The starting design is a 77-residue minibinder of two helices, modelled against the helices of the flagellar protein FlaC from Thermococci. All structures and binding outcomes described here are computed, not measured.

Target sequence: MSFDYLKNKFKKKNSQKHIEGSIDDVIFDAQEGEASQANEEKIEELEEKLNNTMAQLSEVENEIPRIKMGIDTLKSQIQEIRGDIDSLDKTIKDVMMLYEVVSEEINPFKDTRGNNPILSEIQELKEAIEELKTEIAQIKADLKLISTRGVDLDSLIYDVLSEGYE

Starting design: GSSERDIIAFKKKLAKLSRAIEKQEELIEKLEKKAKSPKSPKRRRIFEILLELRQEIKKIKARLASSLEEVIEEIEK

In silico complex, binder last:
Amino acid sequence: MSFDYLKNKFKKKNSQKHIEGSIDDVIFDAQEGEASQANEEKIEELEEKLNNTMAQLSEVENEIPRIKMGIDTLKSQIQEIRGDIDSLDKTIKDVMMLYEVVSEEINPFKDTRGNNPILSEIQELKEAIEELKTEIAQIKADLKLISTRGVDLDSLIYDVLSEGYE
Amino acid sequence: GSSERDIIAFKKKLAKLSRAIEKQEELIEKLEKKAKSPKSPKRRRIFEILLELRQEIKKIKARLASSLEEVIEEIEK
């Protein structure tokens, strides 16, 4: 459809030149030759655009499976890591309970010090675990956006095909 | 466009994870020294558990970094 539109546009332009060219046969032949060359150059340009569009579509089709496999691998790693984080939460609770039971023997100081190396390390580990949870949530949110764009990629491929062959 | 912005965000997360892994290595070394000089068996056991927790956190961050590198590589192709 767009090819026929462009072809008609060039024919209309050539008709104007044809009117003037009827004065001389050499000029008329040259003008008709130029009109023929302009149409051939336009067709070649359209064919190049079509080939470029087809190459882009093929490249996108090859990328989608690779990106999907990478995302699926990361989702699998995230599930395993969530289990590991739950184990860390349990272990930190267990070590805090152990510390409380034996704190008098391990730390002869009363609670008034506040700078117990074991308690300090436990608190830092709690913070690190919460940082891990935050990082996982951020990556999970990013993967959700990319998964949504995976659906948008199918729409993009359809749109590229539609633009090329309207 | 959108893919380039996602790659930049993932590379930023990867750099942050790399720094966090280096920090965990430093904390592991400090904790190893404390575990080697225990004043009591119970204190040593607690430091051993704390060391194990630090090693698991580092391991998790390294797995995240490796997985992010794979996603970045696939997107950049």

Binder helix 2 supplies most of the interface. Its I46, I49, L50, L53, I57, I60 and L64 follow a hydrophobic stripe that includes target I81, L88, V95, I118, L125 and L132. Alongside them, binder K42 forms a salt bridge with target E105, R54 with target E121 and E124, K61 with target E135, and R63 with target E80 and D84. On binder helix 1, F10 rests against target I146, while D6 and K13 pair with target R149 and D142, respectively.

Each variant is built on the template, meaning the best design so far. Mutations are always in the binder, and target residues are marked as such.

## Variant 1

Against the starting template, the K13Q, L31Y, L53I and R63E variant loses heavily on predicted affinity. It cannot be placed reliably, so its new contacts are unknown. R63E puts a negative charge where arginine paired with target E80 and D84, and K13Q removes the charge facing target D142. Poorer electrostatics is a plausible cause, although the changes beside target E121 (L31Y) and target L88 and L125 (L53I) cannot be excluded.

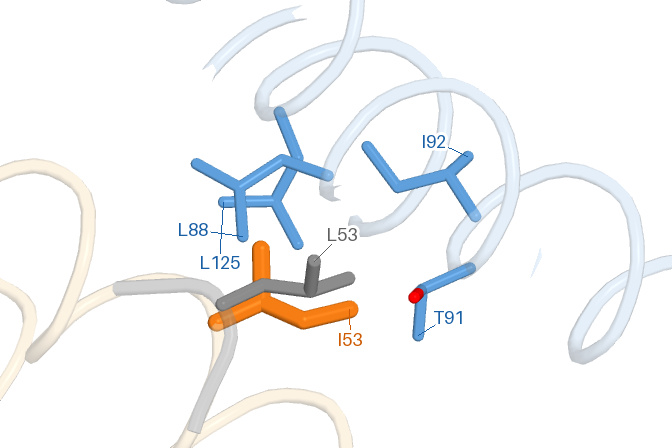
L53I with target L88, T91, I92 and L125; in close-ups, the old side chain is gray, the new one orange and target residues blue. These views use one predicted model apiece and draw its polar contacts as dashes; a bond that most other predictions lack is treated as absent in the text.

## Variant 2

Predicted affinity after F47Y, I49M, E56D and L64F stands below that of the template. The original side chains touch target I118, V95, L88 and the I81/I136 pair, respectively, and no dependable arrangement emerges for their replacements. A rigid phenyl ring may fit poorly in the space L64 occupies, but its effect is not separated from the others.

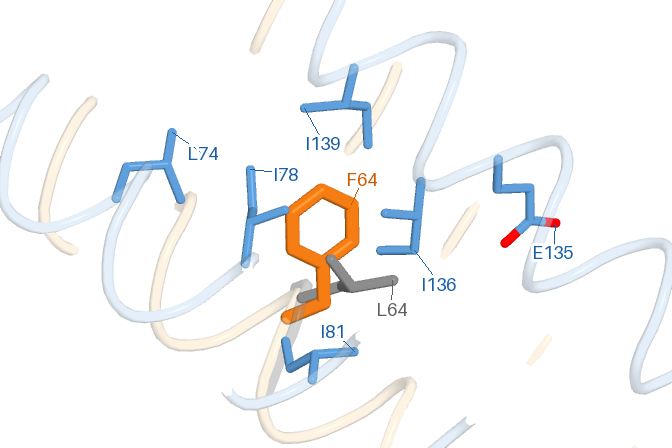
L64F among target L74, I78, I81, I136 and I139.

## Variant 3

For R43D, R54A, R63N and K77S, the computed verdict is a large loss. The binder's position becomes uncertain. In the template, R43 lies against target I106 and I118, R54 and R63 each bridge to acidic target residues, and K77 only grazes the surface. Removing so much positive charge probably suits this acidic target badly.

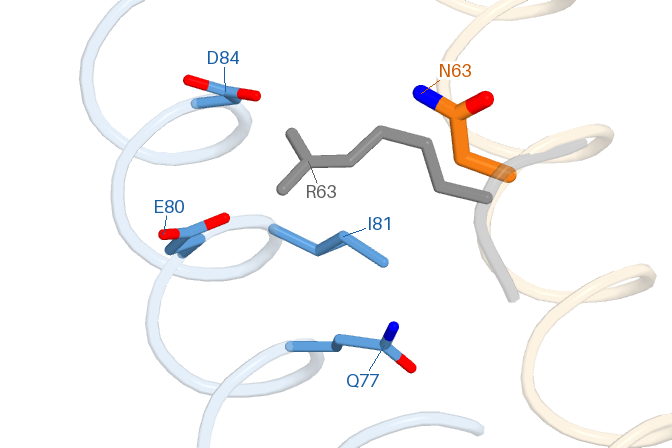
R63N beside target Q77, E80, I81 and D84.

## Variant 4

With K61T and R63N present, the binder's hold on the target is expected to loosen. T61 gives up the salt bridge to target E135 and scarcely reaches target L132, although binder K16 takes over the pairing. N63 keeps none of arginine's contacts with target Q77, E80, I81 and D84. Because that loss goes uncompensated, R63N is the likelier cause. Nearby, binder L53, I57 and L64 also lose some packing.

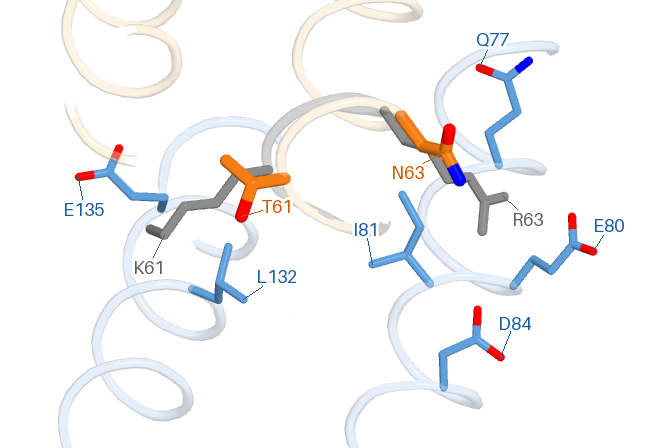
R63N and K61T with target Q77, E80, D84, L132 and E135.

## Variant 5

K13H and I46F, when placed in the template, favorably shift predicted binding. H13 exchanges the salt bridge to target D142 for hydrogen bonds to target E135 and D142, while staying against target Q138 and I139. F46 retains isoleucine's contacts with target L98, Y99, I106 and I118 and also reaches target V95, which binder I49 releases. Histidine can bond through both ring nitrogens, and phenylalanine plausibly fills the hydrophobic patch more fully, so either could account for the gain. Both are carried forward in the new template.

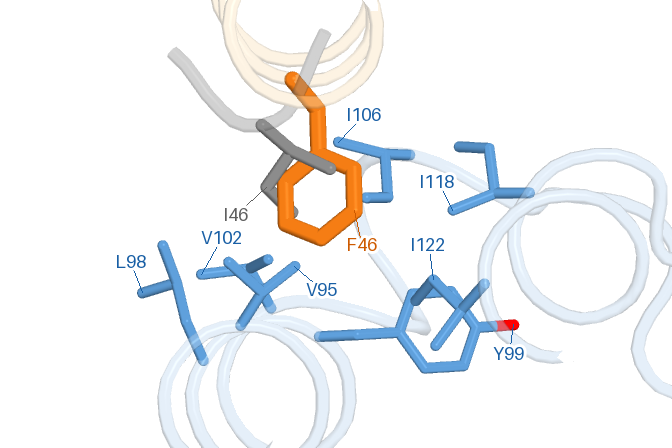
I46F among target V95, L98, Y99, V102, I106 and I118.

## Variant 6

Against the new template, the S2Q, L17V, R63N and L64A variant loses by a wide margin on predicted affinity. No trustworthy complex is obtained. S2 and L17 had only modest contacts, near target R149 and E135. More probably, the damage comes from removing the R63 salt bridges together with the leucine that lay against target I81 and I139, a gap alanine is unlikely to fill.

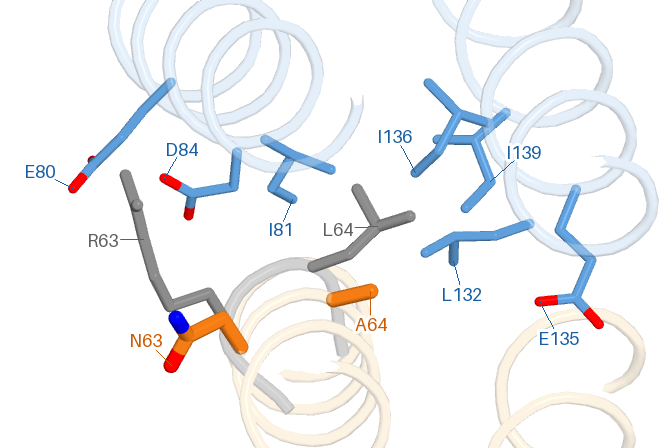
L64A and R63N with target E80, I81, D84, I136 and I139.

## Variant 7

Modelled affinity after L17A, L31A, R43E and R63E stands far below that of the template. The binding geometry is unresolved. Glutamate cannot donate the hydrogen bond that R43 made to the backbone of target I106, and at position 63 it would likely repel target E80 and D84. The alanines also trim helix 1 near target E135 and E121.

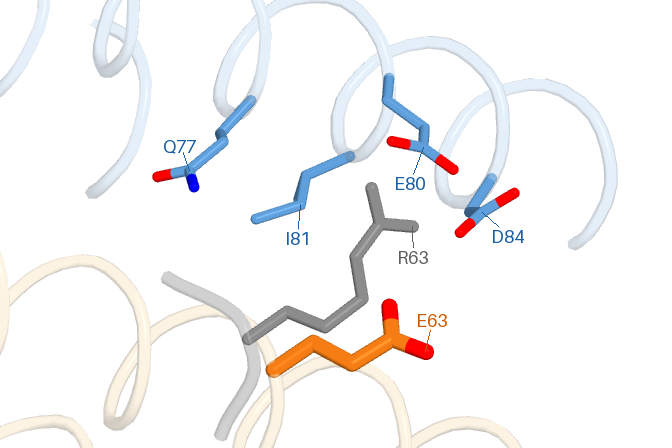
R63E facing target Q77, E80, I81 and D84.

## Variant 8

The computed verdict on H13L, F46Y, R54V and S67H is a large loss. Without a credible pose, only the former contacts offer clues. Leucine cannot make the H13 hydrogen bonds, and valine cannot bridge to target E121 and E124. Tyrosine brings a hydroxyl to the largely nonpolar surroundings of F46, while H67 adds bulk near target Q77. Any of these could contribute.

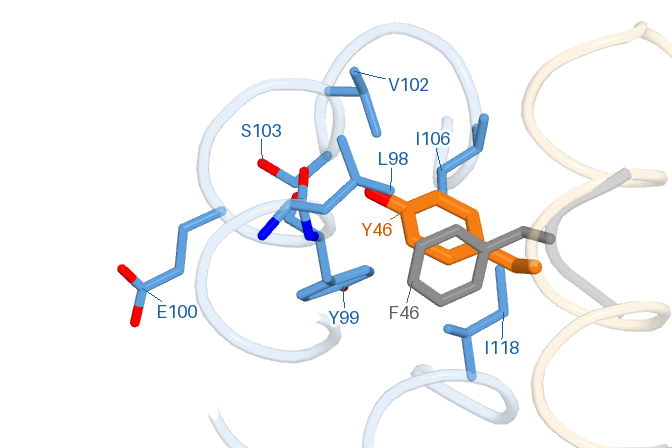
F46Y, laid onto the template's pose, with target L98, Y99, V102, I106 and I118.

## Variant 9

Once H13N and K77Q are introduced, the binder's grip is predicted to loosen sharply. N13 still touches target I139 and hydrogen-bonds to target D142, but no longer engages target E135 or Q138. At the binder's C-terminus, Q77 only brushes target R66, and binder E74 loses its salt bridge to that residue. The result is consistent with a benefit from histidine spanning both acids, though the terminal change may share responsibility.

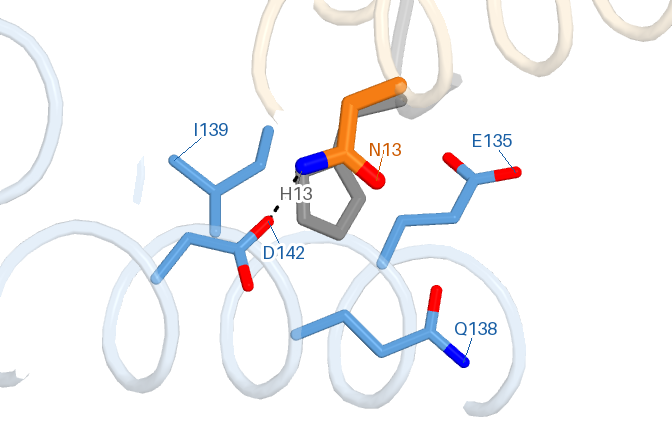
H13N beside target E135, Q138, I139 and D142.

## Variant 10

Placing L31F, K61A, R63A and E70H in the template shifts computed binding unfavorably. F31 lies against target E121 as leucine did, and position 70 has no lasting contact before or after. The alanines nearly withdraw from target L132 and I81, and A63 forfeits the polar bonds to target Q77, E80 and D84. Loss of R63 is again the most plausible explanation.

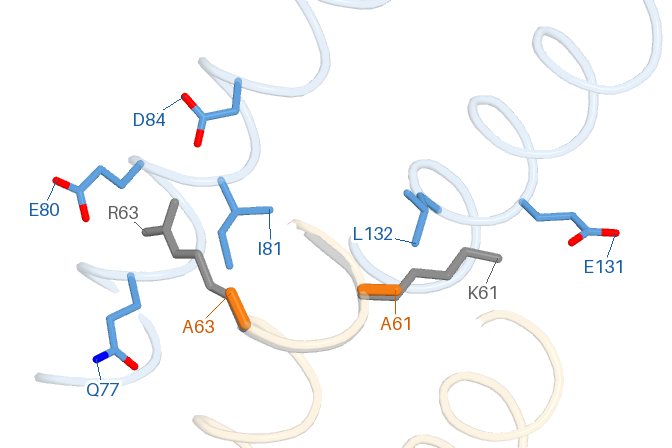
R63A and K61A with target Q77, E80, I81, D84 and L132.

## Variant 11

Compared with the template, the K23R, I57L, K61T and S67T variant wins on predicted affinity. Position 57 switches from target A128 and I129 to target L88. Position 67 moves from target Q77 to target L74 and I78, nonpolar partners that suit threonine's added methyl group. Binder I49, L53 and L64 gain packing too, although R54 loses its bridge to target E124.

Position 23 remains off the interface and T61 makes little contact with target L132, so the gain probably comes from repacking at 57 and 67. The presence of K61T here also supports R63N as the problem in variant 4. All four mutations enter the template.

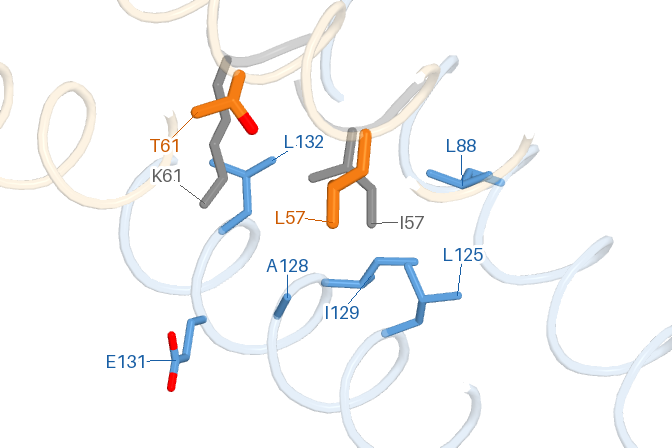
I57L and K61T among target L88, L125, A128, I129 and L132.

## Variant 12

Predicted affinity after S3T and K16R is about level with that of the template. Neither serine nor threonine at position 3 engages the target consistently. R16 keeps lysine's contact with target E135 and adds a salt bridge, which may bring little because charged groups must shed water to pair. The template is unchanged.

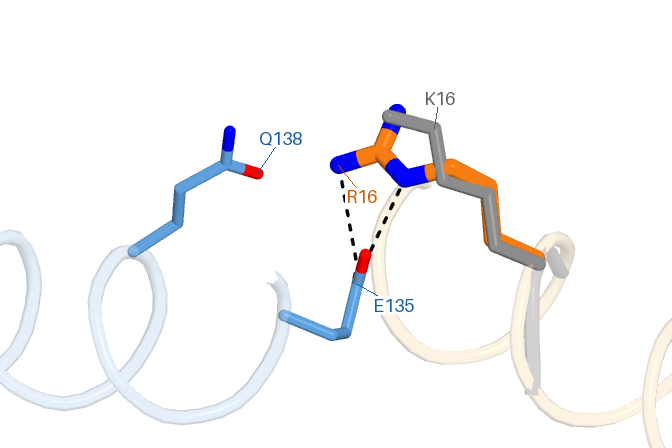
K16R near target E135 and Q138.

## Variant 13

For L17K, E70L, V71E and I75L, the prediction is a large loss. The variant finds no well-defined position on the target. V71E places a carboxylate where valine met target L74 and L143, a likely penalty in such hydrophobic surroundings. The other mutations alter side chains near target L132 (L17K), L74 (E70L) and I146 (I75L), and their shares are unknown.

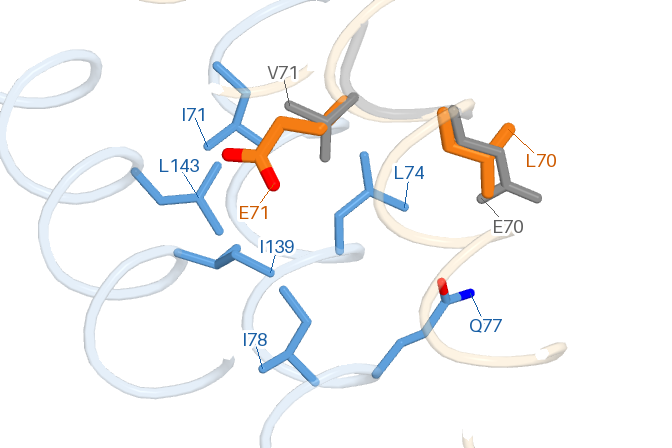
V71E and E70L, laid onto the template's pose, with target I71, L74, I78 and L143.

## Variant 14

With K34N, L50I, L53E and V71Y in place, the binder's hold is expected to stay about the same. N34 drops a marginal contact with target P117. I50 keeps target E121 and I122 but loses target I118, while E53 keeps target T91 and L125 but loses target L88. Y71 leaves target L143 and spreads across target G70, I71 and L74, perhaps offsetting those losses. The contacts do not explain why a charge is tolerated at 53. None of these mutations is retained.

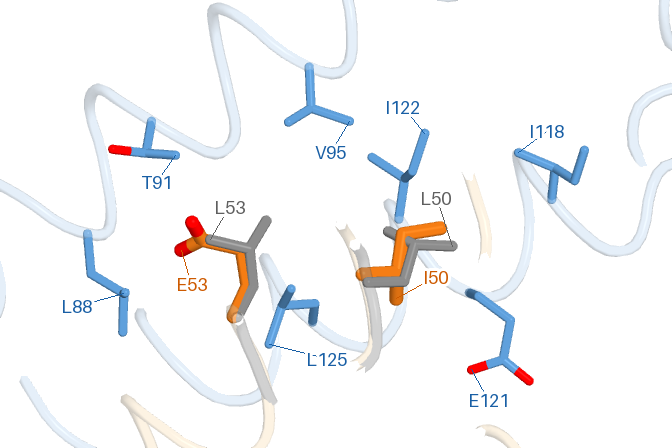
L53E and L50I with target L88, T91, I118, E121, I122 and L125.

## Variant 15

L17M, L31Y, E56D and E70S, added to the template, leave predicted binding roughly where it was. M17 settles against target L132 and E135, and Y31 adds a hydrogen bond to target E121. The shorter D56 largely lets go of target L88, whereas S70 stays against target L74. These changes may cancel or may each be minor, and the template is kept.

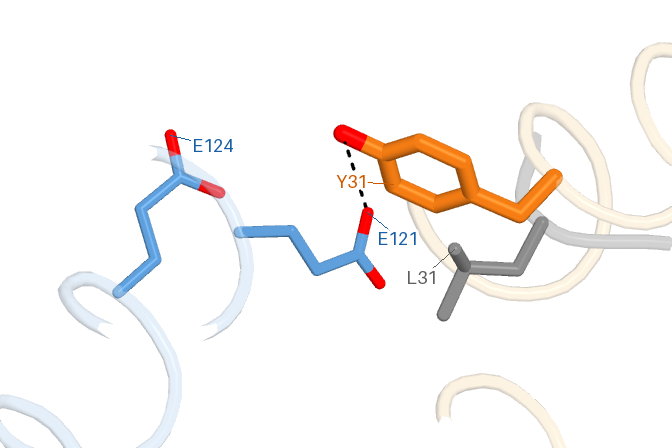
L31Y beside target E121 and E124.

## Variant 16

Against the template, the F46W, I49L, R54I and E74D variant loses heavily on computed affinity. Where F46 reached target V95, L98, Y99, V102, I106 and I118, W46 retains only the last, suggesting that indole is too large for the site. L49 disengages from target V95, I54 touches target L125 but cannot bridge to target E121, and position 74 remains marginal. Binder K42 also loses its salt bridge to target E105, consistent with disruption around the start of helix 2.

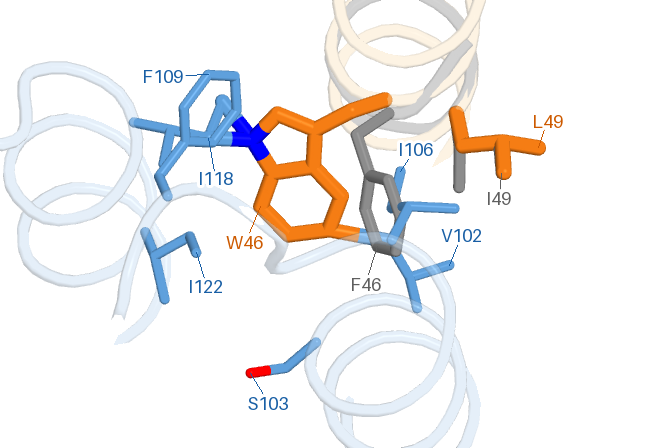
F46W and I49L, with the old binder laid onto the new pose, near target V102, I106, F109 and I118.

## Final design and target preferences

The best design is variant 11, which carries K13H, K23R, I46F, I57L, K61T and S67T. It is predicted to bind far better than the starting design, and its interface is modelled with confidence.

Final sequence: GSSERDIIAFKKHLAKLSRAIERQEELIEKLEKKAKSPKSPKRRRFFEILLELRQELKKITARLASTLEEVIEEIEK

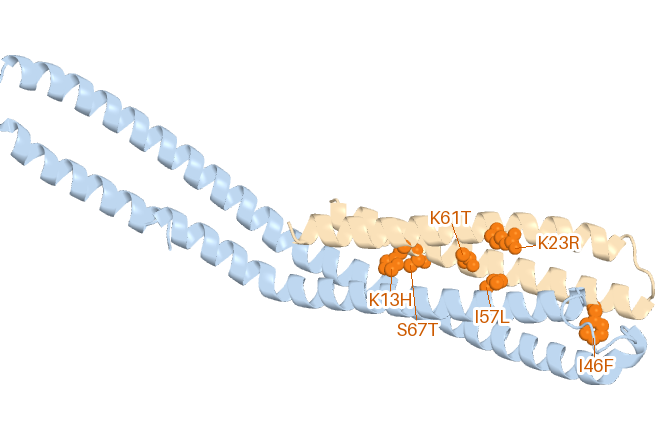
The final complex, with the target pale blue, the binder pale orange and side chains that differ from the start as orange spheres.

The predictions favor a long, mostly hydrophobic face on binder helix 2: phenylalanine at 46 against the patch around target Y99 and I106, leucines at 57 and 64, threonine at 67 beside target L74 and I78, and an uncharged packing residue at 71. On helix 1, F10 covers target L143 and I146, and histidine at 13 links target E135 and D142. They also favor arginines at 54 and 63, paired with target E121 and D84. Every variant replacing either arginine fares worse, although no mutation is tested alone. Binder positions 16, 31, 50, 53 and 61 accept at least some substitutions.

The predictions argue against removing or reversing those arginine charges, replacing H13 with leucine or asparagine, enlarging F46 to tyrosine or tryptophan, changing L64 to alanine or phenylalanine, and placing an acid at 71.